The starting design is a nanobody (VHH) directed at a DUF6894 family protein from Methylobacterium, possibly just one domain of it.

Target sequence: MARYFFDVIDGRTISDEVGLDLADLAALRREAMRLLPEIARDEMHNDDRDVQTLAIMVRDEAGQPIYTANLSYAGIWLRS

Starting nanobody: QVQLQESGGGLVQAGGSLRLSCAASGSSSRFYRFDWDRQAPGKQRELVATILGSSGTRYADSVKGRFTISRDNAKNTVYLQMNSLKPEDTAVYYCNARSMSSSDGAAQYWGQGTQVTVSS

Predicted structure:
Amino acid sequence: MARYFFDVIDGRTISDEVGLDLADLAALRREAMRLLPEIARDEMHNDDRDVQTLAIMVRDEAGQPIYTANLSYAGIWLRS
Amino acid sequence: QVQLQESGGGLVQAGGSLRLSCAASGSSSRFYRFDWDRQAPGKQRELVATILGSSGTRYADSVKGRFTISRDNAKNTVYLQMNSLKPEDTAVYYCNARSMSSSDGAAQYWGQGTQVTVSS
Repeated sequence: MARYFFDVIDGRTISDEVGLDLADLAALRREAMRLLPEIARDEMHNDDRDVQTLAIMVRDEAGQPIYTANLSYAGIWLRS
Repeated sequence: QVQLQESGGGLVQAGGSLRLSCAASGSSSRFYRFDWDRQAPGKQRELVATILGSSGTRYADSVKGRFTISRDNAKNTVYLQMNSLKPEDTAVYYCNARSMSSSDGAAQYWGQGTQVTVSS
């Protein structure tokens, strides 16, 4: 078990000061990849922005970034 | 604007159970994280439980196996089920929530707290 911190990046960094206790790096990857689409779904439902990039940056207890997951979406009007 | 309202606190005998609720009102904001903290008289506030997204959880060692955090995705509501309560669980319990609001300043919101008292 080690503690990992899941910062959310959406134009700014929202730092995680609590963290999750996870068994290994595979579990940390699964958490990041599960969290990211949950945030994106809510963003797309409750925000009228057509373009957005969301990221999760995972840090270890020493504060070192060890994994990042990114998701971008774009809606584009094809008429001027 | 956004307000968090805790409920479900009260007086209970040791070994008993309570279920706290925290409901968000005044906004359709998305909350990607909820925490429950507590503060006993004369002590520093401490984390009790966190839920990140819909299911990523962490608990303080002092409550593991006795407390369960959960959320209702449809209702902007988080719950803390507290079982096997002990006198040392006596505290004011606060919820807080984190949202993705980037344009209007603070992304973190706090409730006013609800008192839990566990008698021996």

Numbering runs sequentially along each chain, and residues belong to the nanobody unless marked as the target's. All structures and binding effects here come from computation, not from experiment.

In CDR1, Tyr32 rests on target Val8, Ile14 and Ile39, while Arg30 and Arg33 form salt bridges with target Glu43 and Asp16, respectively. In CDR2, Leu52 meets target Phe6, Leu20 and Leu35, and Ser54 hydrogen-bonds to target Glu38. CDR3 lies along the target's loop around Arg12 to Glu17.

## Positions 30, 52, 102 and 105

What follows from mutating Arg30 to Tyr, Leu52 to Gly, Ser102 to Glu and Gly105 to Tyr? Predicted binding is weaker. The pose shifts, position 30 loses its salt bridge to target Glu43, and Gly52 leaves target Phe6 and Leu35 uncovered. Either loss could matter, but the mutations cannot be judged separately.

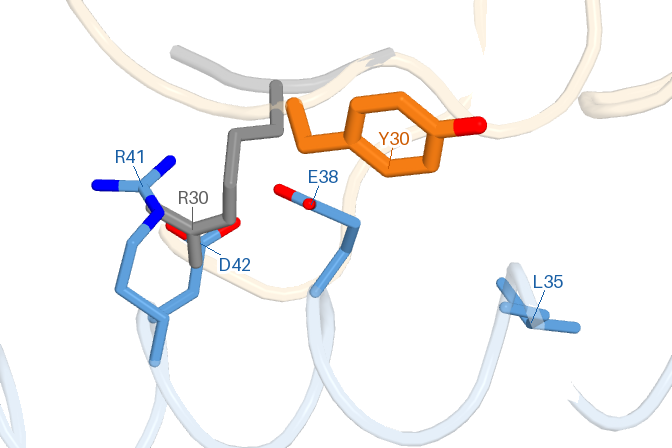
Arg30 to Tyr near target Glu38 and Asp42, with the old binder laid onto the new pose (old side chain gray, new orange, target blue). Here and below, any dashes link polar atoms that lie close in one sampled model; the description keeps to bonds found in a majority of the models.

## Position 52

How does Leu52 to His fare alone? It is predicted to be strongly deleterious, and no reliable pose emerges. A polar ring probably suits the greasy patch of target Phe6, Leu20 and Leu35 poorly.

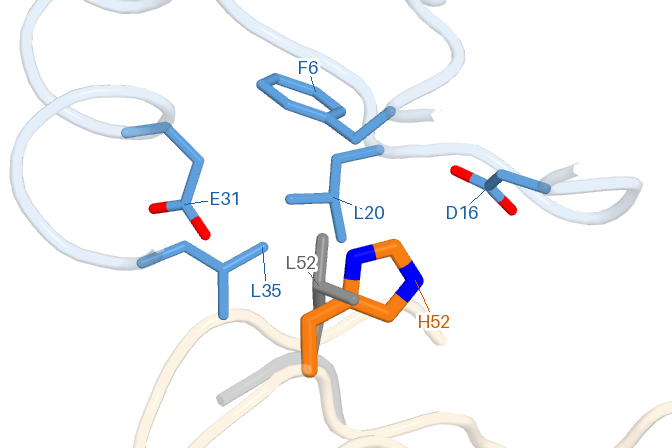
Leu52 to His near target Phe6, Leu20 and Leu35.

## Position 100

What does Met100 to Val do in CDR3? Predicted binding is stronger, and this variant becomes the working design. Valine gives up target Val8 but keeps target Asp10, Ile39 and Glu43, and its backbone bonds to target Arg12. Ser101 gains a hydrogen bond to target Glu43, so the shorter side chain may let the loop settle better.

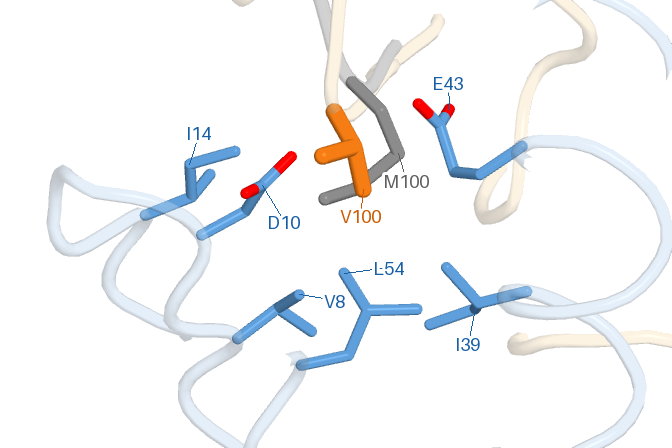
Met100 to Val near target Asp10, Ile39 and Glu43.

## Positions 29, 33, 53 and 54

What about Ser29 to His, Arg33 to Asn, Gly53 to Ile and Ser54 to His? Predicted binding is much weaker. Asn33 loses the salt bridge to target Asp16, and in a shifted pose His54 leaves target Glu38 for the area around target Phe6. Added bulk in CDR2 may displace the binder.

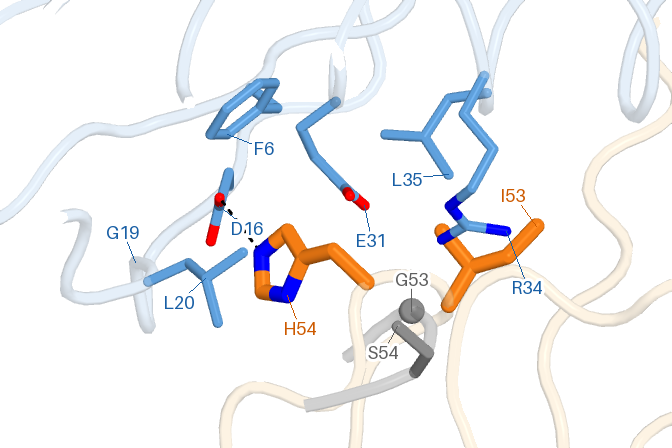
Ser54 to His and Gly53 to Ile near target Phe6, Asp16 and Leu35, with the old binder laid onto the new pose.

## Positions 52, 98, 101 and 105

How do Leu52 to Met, Arg98 to Pro, Ser101 to Gly and Gly105 to Pro combine? The set is predicted to be neutral and is not kept. Methionine covers the same hydrophobic patch as leucine and adds a backbone bond to target Arg34. Pro98 touches target Ile14, while CDR3 loses hydrogen bonds to target Arg12, Ser15 and Glu43. Gains and losses may cancel.

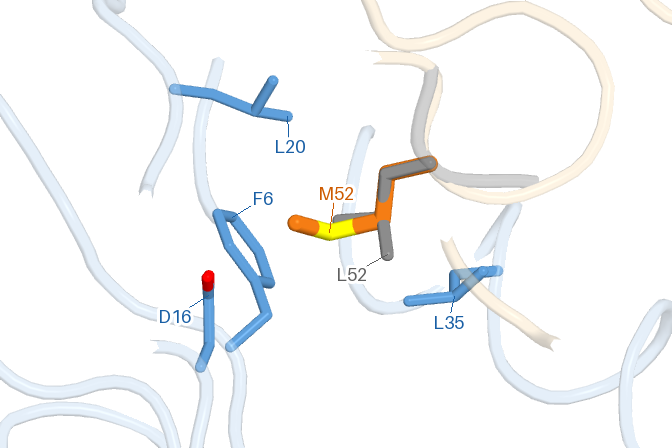
Leu52 to Met near target Phe6, Leu20 and Leu35.

## Position 54

What happens with Ser54 to Tyr? Predicted binding is far weaker. Tyrosine reaches target Asp42 but loses serine's side-chain bond to target Glu38, and Leu52 comes off target Phe6 and Leu20. The large ring seems to pry CDR2 from its seat.

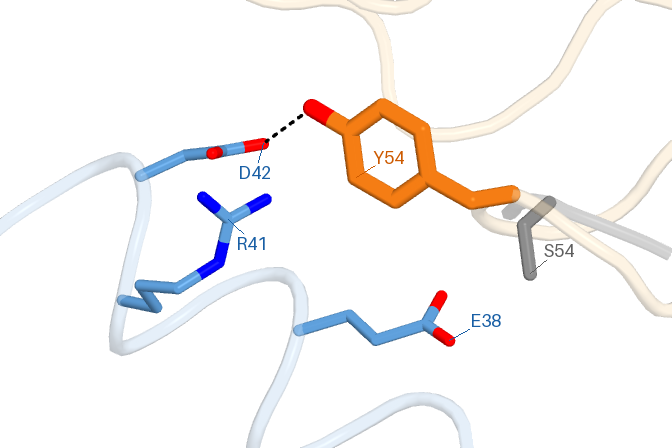
Ser54 to Tyr near target Glu38 and Asp42.

## Position 33

What is the effect of Arg33 to Ile? It is predicted to be deleterious. Isoleucine still touches target Asp16 but cannot pair with its charge, and the contact with target Val18 disappears.

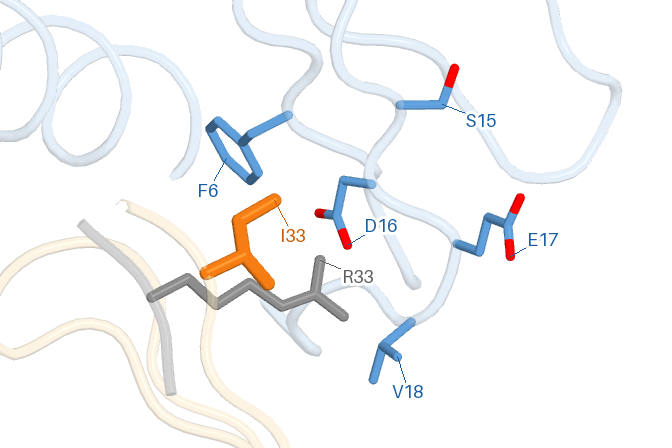
Arg33 to Ile near target Asp16 and Val18.

## Position 53

How does Gly53 to His turn out? Predicted binding is much weaker, with no dependable pose. Glycine only grazes target Leu35 and Glu38, but there may be little room for a side chain against their helix.

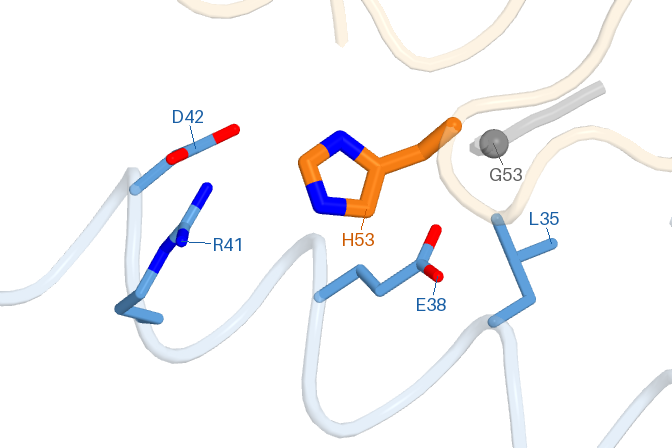
Gly53 to His, laid onto the earlier pose near target Leu35 and Glu38.

## Position 33 again

What does Arg33 to Tyr bring? Predicted binding is weaker. Tyrosine hydrogen-bonds to the backbone of target Phe6, Val8 and Ile14, but the salt bridge to target Asp16 goes, as do some CDR3 contacts. Isoleucine also lost that bridge, suggesting that the positive charge matters.

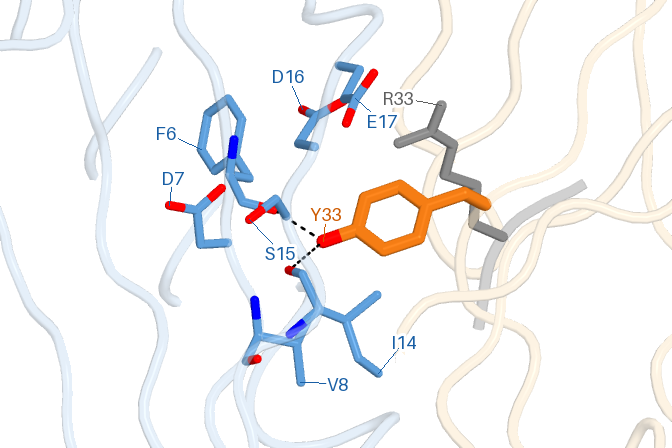
Arg33 to Tyr near target Phe6, Val8, Ile14 and Asp16.

## Position 106

What comes of Ala106 to Asn in CDR3? The mutation is predicted to be beneficial and joins the working design. Both residues merely brush target Arg12, and Tyr32 loses touch with target Ile14, so the contacts do not explain the gain.

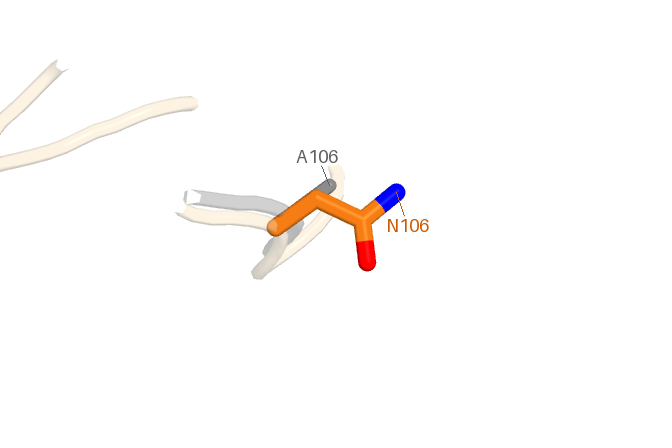
Ala106 to Asn, with no target residue close enough to draw.

## Position 56

What happens with Gly56 to Lys in CDR2? It is predicted to be strongly deleterious, leaving the pose uncertain. Glycine sits lightly against target Leu20, Glu31 and Arg34. Lysine may crowd this spot or disturb a turn that needs glycine's flexibility.

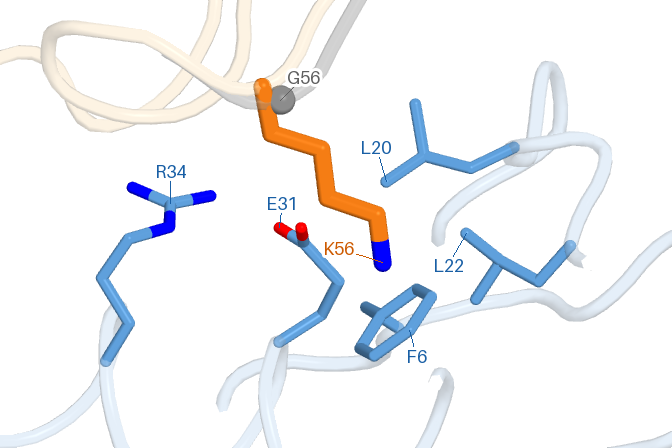
Gly56 to Lys, laid onto the earlier pose near target Leu20, Glu31 and Arg34.

## Position 98

How does Arg98 to Lys compare? Predicted binding is about the same, and arginine stays. Lysine keeps the hydrogen bond to the backbone of target Ser15 but drops the salt bridge to target Glu17, which therefore seems dispensable.

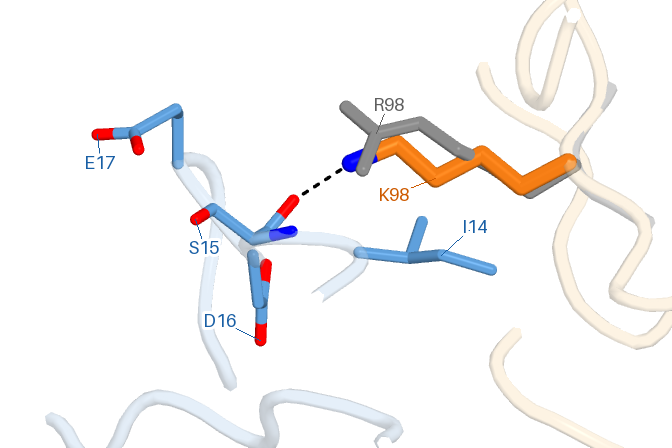
Arg98 to Lys near target Ser15 and Glu17.

## Positions 32, 101, 104 and 107

What results from Tyr32 to Phe, Ser101 to Arg, Asp104 to Asn and Ala107 to Gly? Predicted binding is stronger, and all four enter the working design. Phe32 keeps target Val8 and Ile39 and regains target Ile14, which Val100 and Asn106 now also touch as Gly107 eases away. Arg101 reaches the backbone of target Asn46, while Asn104 makes no lasting contact. Better burial of target Ile14 may help, though no single mutation can be credited.

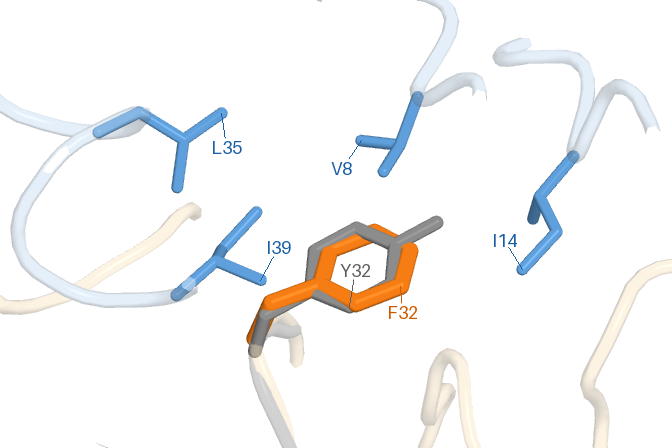
Tyr32 to Phe near target Val8, Ile14 and Ile39.

## Position 102

What does Ser102 to Asp do? It is predicted to be deleterious. Despite its opposite charge, aspartate forms no steady contact with target Arg12, and serine's backbone bond to that residue is lost. Val100 and Asn106 also leave target Ile14, suggesting that the loop is unsettled.

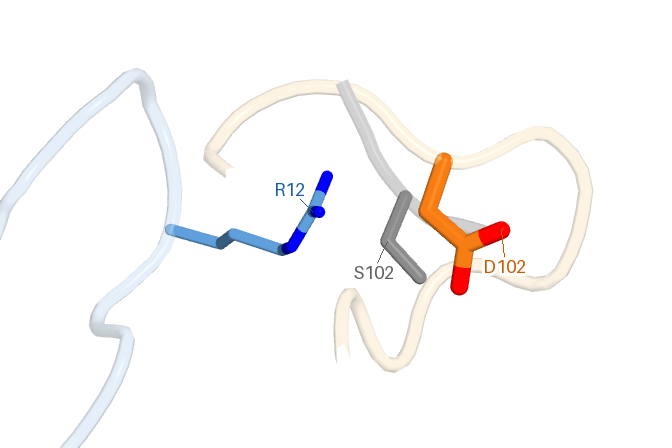
Ser102 to Asp near target Arg12.

## Position 101

What if Arg101 to Ser restores the original residue? The change is predicted to be neutral, and arginine is retained. Serine loses the bond to target Asn46 and scarcely reaches target Glu43. Arg101 was thus probably not the main source of the earlier gain.

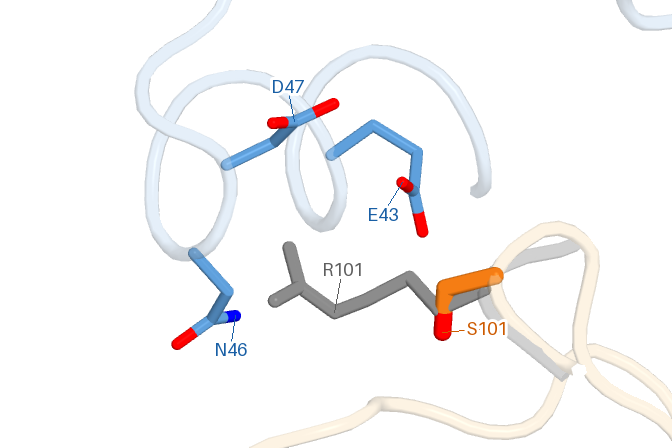
Arg101 to Ser near target Glu43 and Asn46.

## Position 32

How does Phe32 to Val fare? Predicted binding is far weaker. Valine holds target Ile39 but no longer reaches target Val8 or Ile14, and Val100 and Asn106 slip off the latter too. It is hydrophobic but apparently too small for this site.

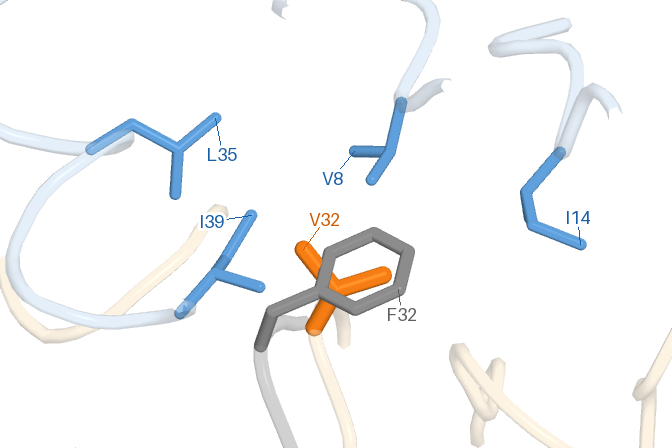
Phe32 to Val near target Val8, Ile14 and Ile39.

## Positions 30, 32, 58 and 98

What about Arg30 to Lys, Phe32 to Tyr, Arg58 to Asn and Arg98 to Lys? Although mostly conservative, the set is predicted to be strongly deleterious. Lys30 and Tyr32 keep their predecessors' contacts, but Lys98 only skims target Ser15 and Glu17. In CDR2, Asn58 keeps target Gly19 and Leu20 while losing target Arg3, Val18 and Asp21. That shorter reach is a plausible cause, though it is not tested alone.

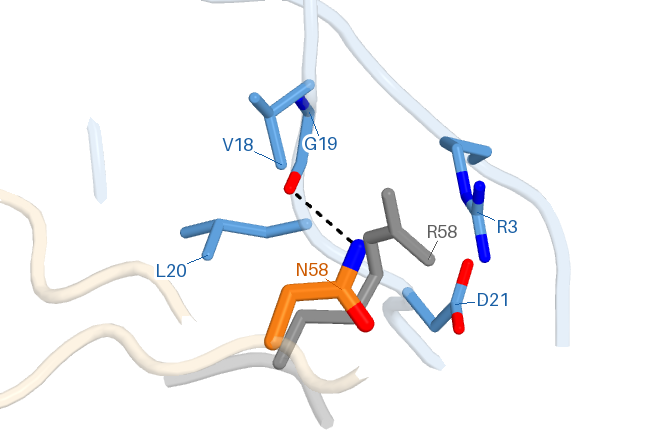
Arg58 to Asn near target Val18, Leu20 and Asp21.

## What the predictions favor

The best design carries Tyr32 to Phe, Met100 to Val, Ser101 to Arg, Asp104 to Asn, Ala106 to Asn and Ala107 to Gly. Its predicted binding is far stronger than the starting design's, and its interface is modelled with confidence.

Final nanobody: QVQLQESGGGLVQAGGSLRLSCAASGSSSRFFRFDWDRQAPGKQRELVATILGSSGTRYADSVKGRFTISRDNAKNTVYLQMNSLKPEDTAVYYCNARSVRSSNGNGQYWGQGTQVTVSS

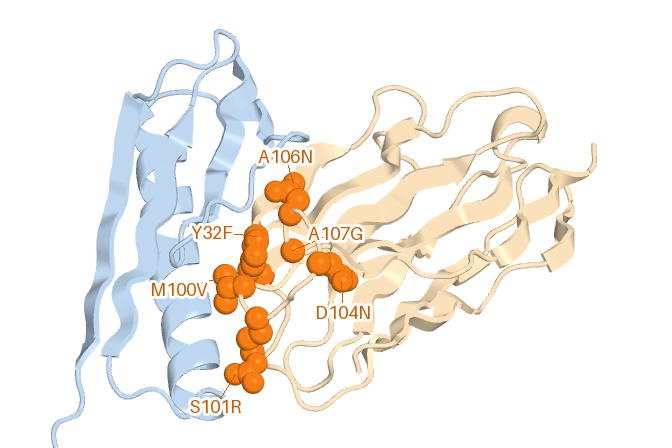
The final complex, with the target pale blue, the binder pale orange and side chains that differ from the start as orange spheres.

The predictions favor covering two hydrophobic patches. Target Val8, Ile14 and Ile39 suit an aromatic ring at position 32, with compact Val100 alongside. Target Phe6, Leu20 and Leu35 suit leucine at 52, or possibly methionine.

Around these, they favor Arg33 paired with target Asp16, small Ser54 bonded to target Glu38, and probably the long Arg58 across target Val18 to Asp21. Ser102 and Asn106 suit the target's Arg12 to Ser15 loop, while positions 98 and 101 are more forgiving.

The changes to avoid, by these predictions, are bulk at 53, 54 or 56, histidine at 52, a small side chain at 32, loss of the charge at 33 and aspartate at 102.